# Side-chain replacements in a minibinder against a RelE/ParE family toxin

The target was a bacterial RelE/ParE family toxin from a type II toxin-antitoxin system.

Target sequence: MSLAFKSGWKLFIKRRAAEDLNSLPKSVQKRIIEKMRFFISQDDPVKFAKKLKRPKRGQYRFRIGDHRVIFDVGQGKEIIILKIAKRDEIYR

Starting 64-residue binder: MSEIFRQYYYNLSFLAMLAESFDEARRLIRQAKAANPGDPEMQRAADMVLREVDRAEEEARRQQ

Folding the sequences together gives this model.
């Protein structure tokens, strides 16, 4: 599913990541949504991310408080959200 | 029920939450619907999310 924001970036969330988000307290969900809205509105959202040391779980992460949003970058300005977890739960 | 329906529903719901306005949310959902005319699970999921956006907008107006 390829939906483009006004920045020209496309955002897709995998089922696992959507379930992760829904399991969080509402205030945390809101904070994550607000930060993601900011990132996706940028010309290059990846500049706000850190590259992961073990890319088998994903290429990049956004840091949002104690949580990390793990994602891959596809061709054509595409962000694919794979997982959302607390930083100490990422290594599981 | 359907895994495909659930995946579409979660994606569309997430995109609607990221939208900066109710109009933008509807635009994004209608775009997904139009891009997948032969996919009944996408049609169903998009219609459900559009109803949720409408309800959320009505709720927001009543709280003002």

The target site combined a strand (Leu11 to Ile13), the N-terminal residues Met1, Leu3 and Phe5, and helices bearing Arg15, Ile33 and Arg37. All structures and effects were computed by a predictive model, not measured. Each mutant was compared with the parent sequence, the best design up to that point.

## Glutamate 20 to glycine

Binder Glu20, in a loop, lay against target Arg37. Its replacement essentially left predicted binding as it was. Glycine hardly reached the arginine, suggesting that this contact mattered little. The parent sequence was kept.

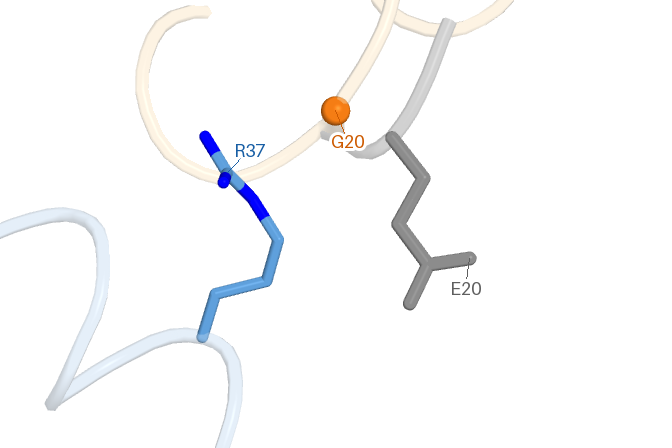
Glutamate 20 to glycine beside target Arg37, with the old side chain gray, the new orange and the target blue. Each close-up shows one of several predicted models, with close polar atoms joined by dashes; the discussion ignores those that don't recur across predictions.

## Methionine 17 to phenylalanine and leucine 28 to arginine

In the binder's first helix, Met17 touched target Ile33 and made a backbone hydrogen bond to Arg37; in its second, Leu28 grazed target Leu3 and Ala4. The model suggested lower affinity. No reliable pose emerged, and neither replacement could be blamed alone.

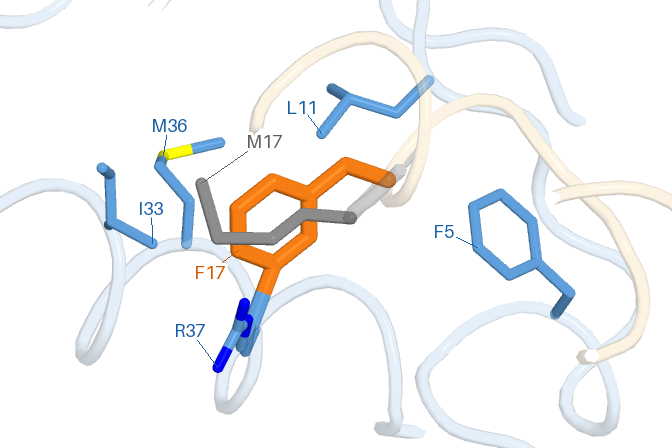
Methionine 17 to phenylalanine near target Ile33 and Arg37, with the old binder superimposed on the new pose.

## Methionine 17 to tryptophan

Binder Met17, the neighbour of target Ile33, was next replaced alone. Predicted affinity sank below that of the parent sequence. The pose was uncertain, but both results hinted that aromatic bulk fitted poorly here.

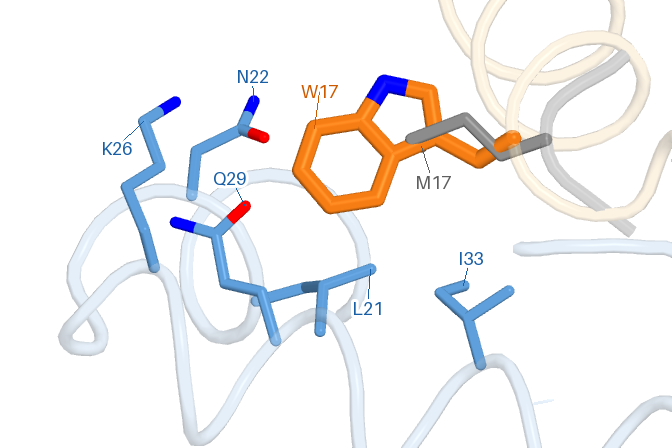
Methionine 17 to tryptophan near target Leu21, Gln29 and Ile33.

## Tyrosine 10 to glutamine and methionine 17 to lysine

Binder Tyr10 rested on target Arg15 and Ala18, and binder Met17 on target Ile33. With both replacements, affinity was expected to rise, and this mutant became the parent sequence. Gln10 kept only the Ala18 contact, while Lys17 preserved methionine's contacts, plausibly packing through its flexible hydrocarbon stem. These contacts did not explain the gain.

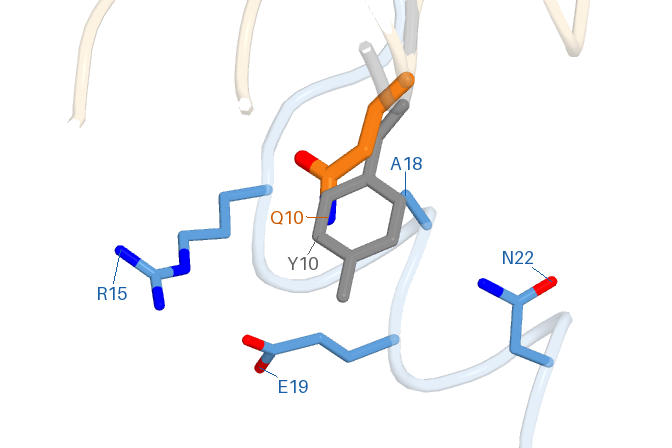
Tyrosine 10 to glutamine beside target Arg15 and Ala18.

## Glutamine 31 to glutamate

Gln31, in the binder's second helix, touched target Leu3. Modelled binding after the replacement was about the same, and it was not kept. The Leu3 contact loosened and binder Asn11 and Met42 left target Met1, so this packing seemed dispensable.

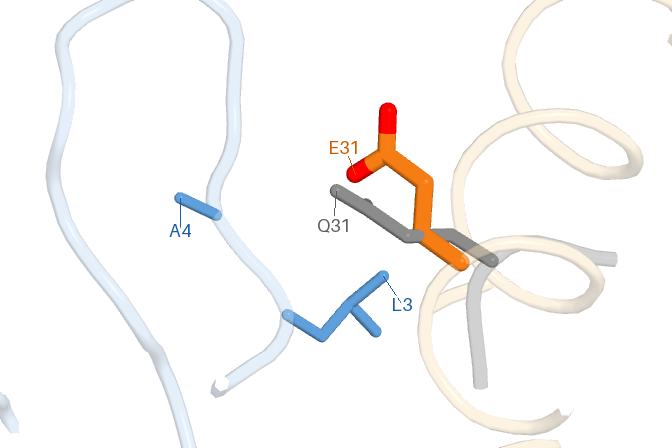
Glutamine 31 to glutamate beside target Leu3 and Ala4.

## Arginine 6, asparagine 11 and lysine 17, each to aspartate

Binder Arg6 sat near the similarly charged target Arg15, and binder Lys17 on target Ile33. Binder Asn11 touched target Met1, Phe12 and Ile13, hydrogen bonding to the Ile13 backbone. The replacements greatly reduced predicted binding, leaving no dependable pose. Placing carboxylates against a largely nonpolar surface may have been costly.

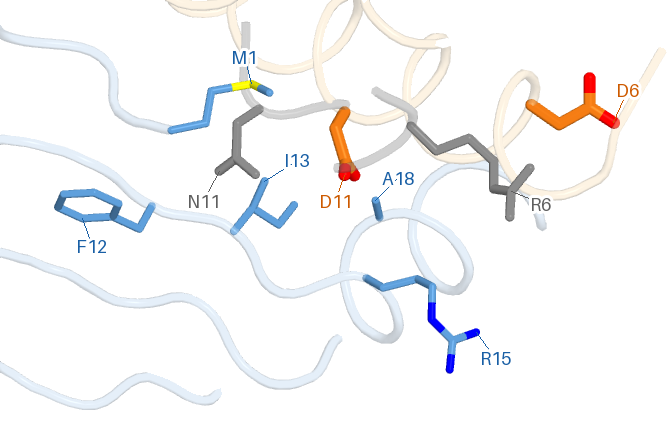
Asparagine 11 and arginine 6 to aspartate near target Phe12, Ile13 and Arg15.

## Glutamine 7 to tryptophan, asparagine 11 to valine and glutamate 20 to tyrosine

Binder Gln7 touched target Phe12, Asn11 bonded to the target strand, and Glu20 met target Arg37. The model left affinity roughly where it was, so the parent sequence stayed. Val11 touched target Ile13 without the hydrogen bond, and Tyr20 made no lasting contact. Trp7 spanned target Phe12 and Arg15, perhaps compensating.

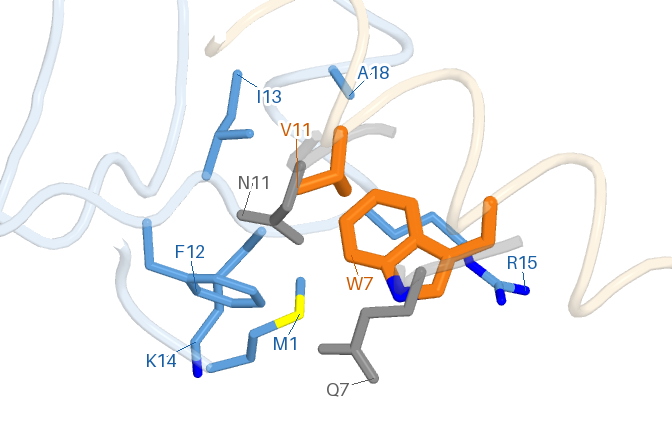
Asparagine 11 to valine and glutamine 7 to tryptophan along target Phe12 to Arg15.

## Phenylalanine 14 to methionine, leucine 18 to aspartate and alanine 32 to phenylalanine

Binder Phe14 nestled among target Leu11, Ile13, Leu21, Ile33 and Ile81, and binder Leu18 among target Phe5, Leu11, Ile33, Met36 and Arg37. Binder Ala32 touched target Leu3. Computed affinity fell far below that of the parent sequence, without a trustworthy pose. Losing a ring and introducing a charge probably disrupted the hydrophobic centre.

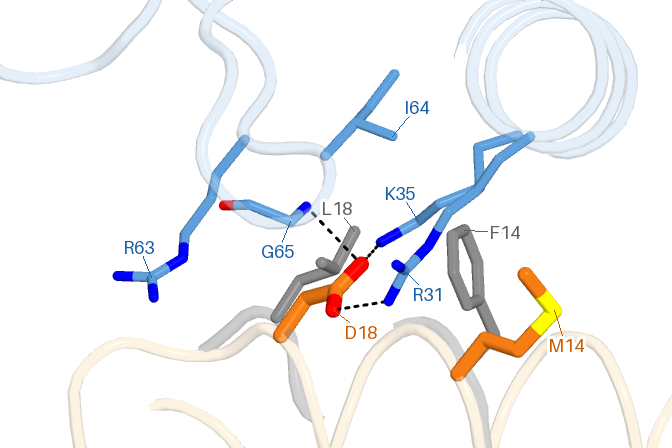
Leucine 18 to aspartate and phenylalanine 14 to methionine near target Arg31, Lys35 and Arg63, with the old binder superimposed on the new pose.

## Leucine 15 to histidine

Binder Leu15 lay against target Leu3, Phe5 and Leu11. With histidine there, affinity was predicted to rise, and the replacement was carried forward. His15 retained all these neighbours and added a hydrogen bond to the target Leu11 backbone. Its ring probably suited the site by packing and satisfying an exposed strand edge at once.

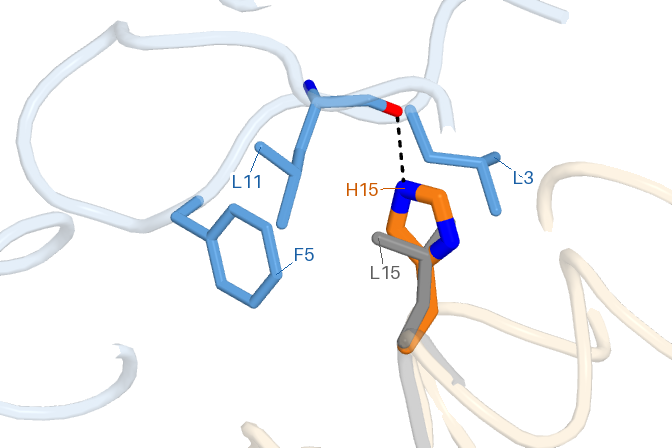
Leucine 15 to histidine beside target Leu3, Phe5 and Leu11.

## Glutamine 10 to tryptophan, alanine 19 to glutamine and arginine 27 to tryptophan

Binder Gln10 touched target Ala18, binder Ala19 made a backbone hydrogen bond to target Arg37, and binder Arg27 had no stable target partner. Predicted binding afterwards was much weaker. The pose was too uncertain to reveal why.

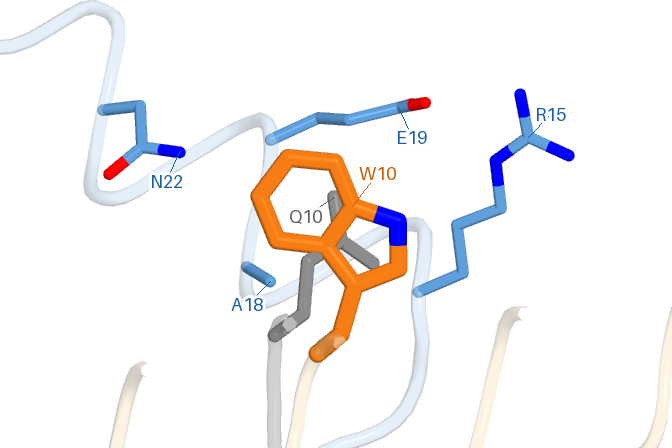
Glutamine 10 to tryptophan near target Arg15 and Ala18.

## Asparagine 11 to threonine and glutamate 20 to leucine

Binder Asn11 touched target Met1 and Phe12 and bonded to Ile13, while binder Glu20 grazed target Arg37 and Ser41. The replacements sharply reduced modelled binding. Leu20 packed against Arg37, but Thr11 kept only Met1, and binder Gln7 lost Phe12. A loosened hold on the strand was a plausible cause, although the valine mutant had tolerated losing the same hydrogen bond.

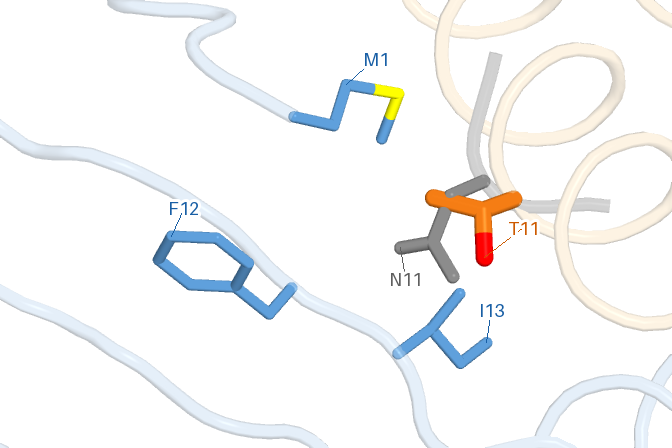
Asparagine 11 to threonine beside target Met1, Phe12 and Ile13.

## Glutamate 3 to alanine, asparagine 11 to glutamate and leucine 18 to phenylalanine

Binder Glu3 formed a salt bridge with target Arg15, while Asn11 held the target's strand and Leu18 its hydrophobic patch. The model suggested far lower affinity and gave no credible pose. The removed salt bridge, new charge or added bulk could each have contributed.

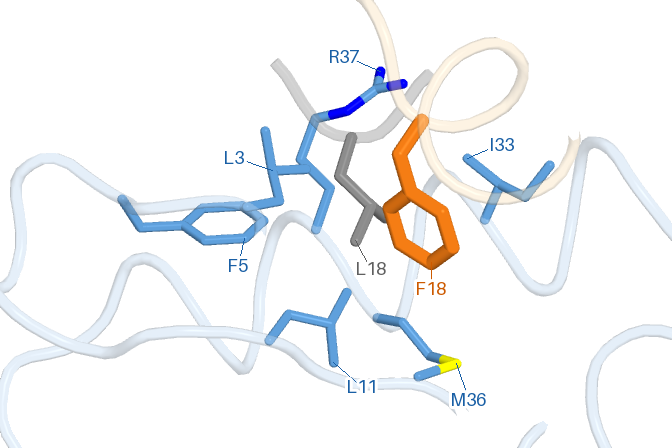
Leucine 18 to phenylalanine near target Phe5, Ile33 and Met36.

## Glutamine 10 to tyrosine, alanine 32 to valine and glutamate 58 to arginine

Binder Gln10 and Ala32 touched target Ala18 and Leu3 respectively; Glu58, in the binder's third helix, made no lasting contact. Predicted affinity rose above that of the parent sequence, and all three replacements were kept. Tyr10 regained target Arg15, and binder Leu28 joined Val32 against Leu3. Broader packing may have helped, though no replacement was isolated.

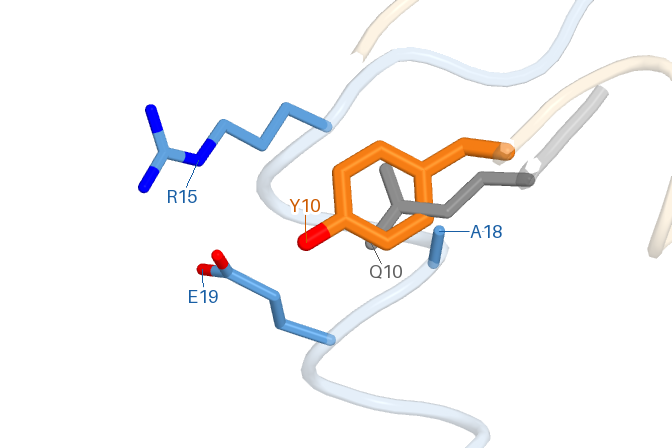
Glutamine 10 to tyrosine beside target Arg15, Ala18 and Glu19.

## Glutamine 7 to tyrosine, leucine 12 to phenylalanine and leucine 18 to phenylalanine

Binder Gln7 touched target Phe12 and bonded to the Ile13 backbone; binder Leu12 and Leu18 met target Met1 and the hydrophobic patch respectively. With these replacements, affinity was expected to fall steeply. Both phenylalanines retained the leucines' contacts, but Tyr7 lost the hydrogen bond and binder Asn11 its strand packing. The larger rings may have shifted the helix.

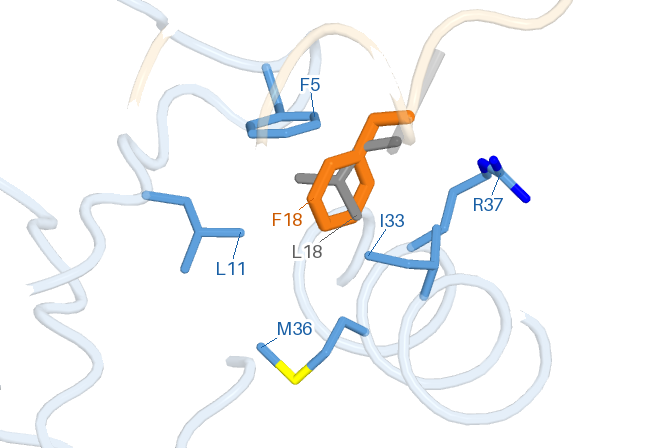
Leucine 18 to phenylalanine among target Phe5, Leu11, Ile33 and Met36.

## Lysine 17 to methionine, valine 32 to alanine and glutamate 59 to arginine

Binder Lys17 by now also hydrogen bonded to target Asn22, binder Val32 touched target Leu3, and binder Glu59 had no stable target partner. Computed binding afterwards was about the same, and the parent sequence stood. Met17 lost the Asn22 bond and Ala32 the Leu3 contact, so neither appeared essential.

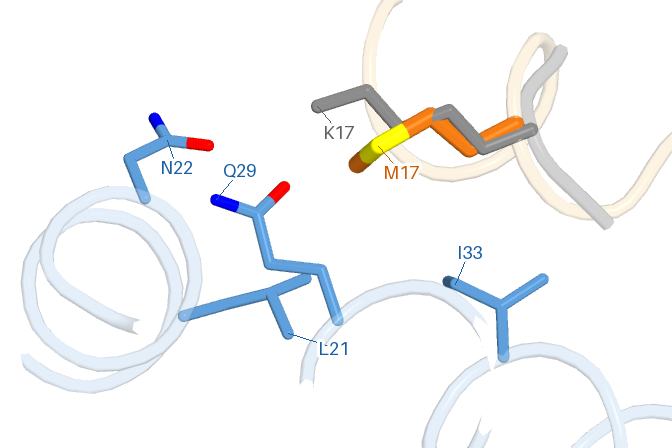
Lysine 17 to methionine near target Asn22 and Ile33.

## Leucine 12 to isoleucine, leucine 18 to glycine and glutamate 20 to aspartate

Binder Leu12, Leu18 and Glu20 touched the target's Met1, hydrophobic patch and Arg37 respectively. Replacing them greatly reduced predicted binding. At these positions, only Gly18's backbone bond to Arg37 survived. Glycine probably left the patch uncovered and may have destabilized the helix, though the other losses could also have mattered.

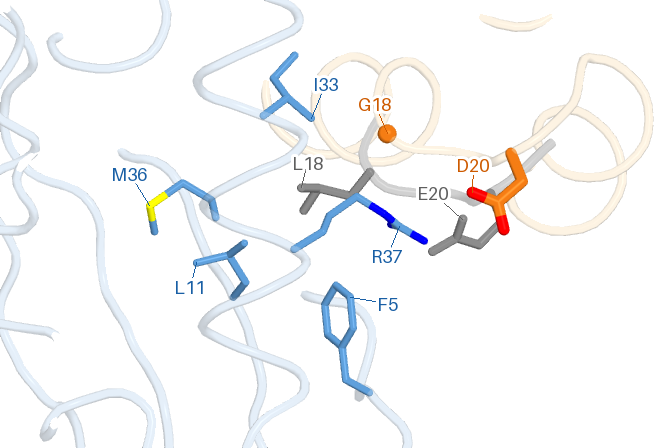
Leucine 18 to glycine and glutamate 20 to aspartate near target Met36 and Arg37.

## Arginine 6 to glutamine, histidine 15 to threonine and glutamine 63 to arginine

Binder Arg6 lay against target Arg15, binder His15 engaged target Leu3, Phe5 and Leu11, and binder Gln63 made no lasting contact. The model suggested much lower affinity. Gln6 gained a hydrogen bond to Arg15, but Thr15 kept only Leu3. Threonine was probably too short to reach the strand, although its effect was not isolated.

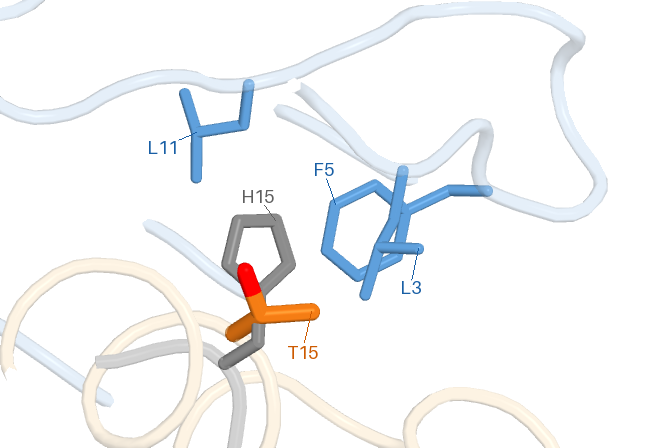
Histidine 15 to threonine beside target Leu3, Phe5 and Leu11.

## The resulting design and the target's preferences

Best sequence overall: MSEIFRQYYYNLSFHAKLAESFDEARRLIRQVKAANPGDPEMQRAADMVLREVDRAEREARRQQ

This design carried leucine 15 to histidine, methionine 17 to lysine, alanine 32 to valine and glutamate 58 to arginine, with Tyr10 restored. Its interface was confidently modelled, and its predicted binding far exceeded that of the starting binder.

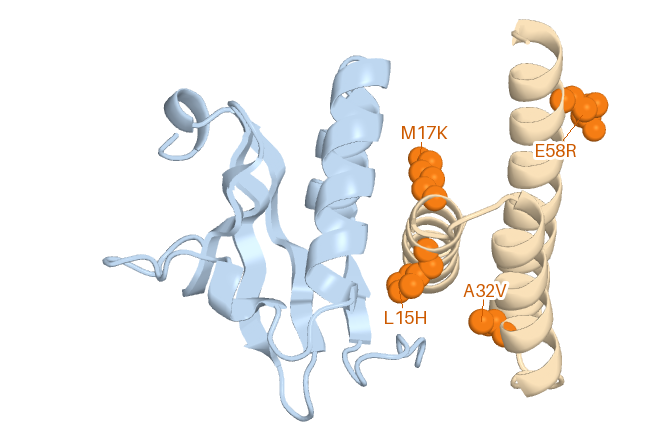
The final complex, with the target pale blue, the binder pale orange and side chains differing from the start as orange spheres.

The predictions favored a binder whose first helix set Phe14 and Leu18 into the hydrophobic surface around target Ile33, while polar Gln7, Asn11 and His15 hydrogen bonded to the target strand's backbone. Only His15 was shown to help on its own. Binder position 17 suited flexible lysine or methionine, the best design included Tyr10 and Val32, and positions 20 and 31 tolerated some change. Aromatic residues at binder position 17 were disfavored. So were mutants with acidic residues at 11, threonine at 11 or 15, or any tested replacement of Leu18, though these always carried other changes too.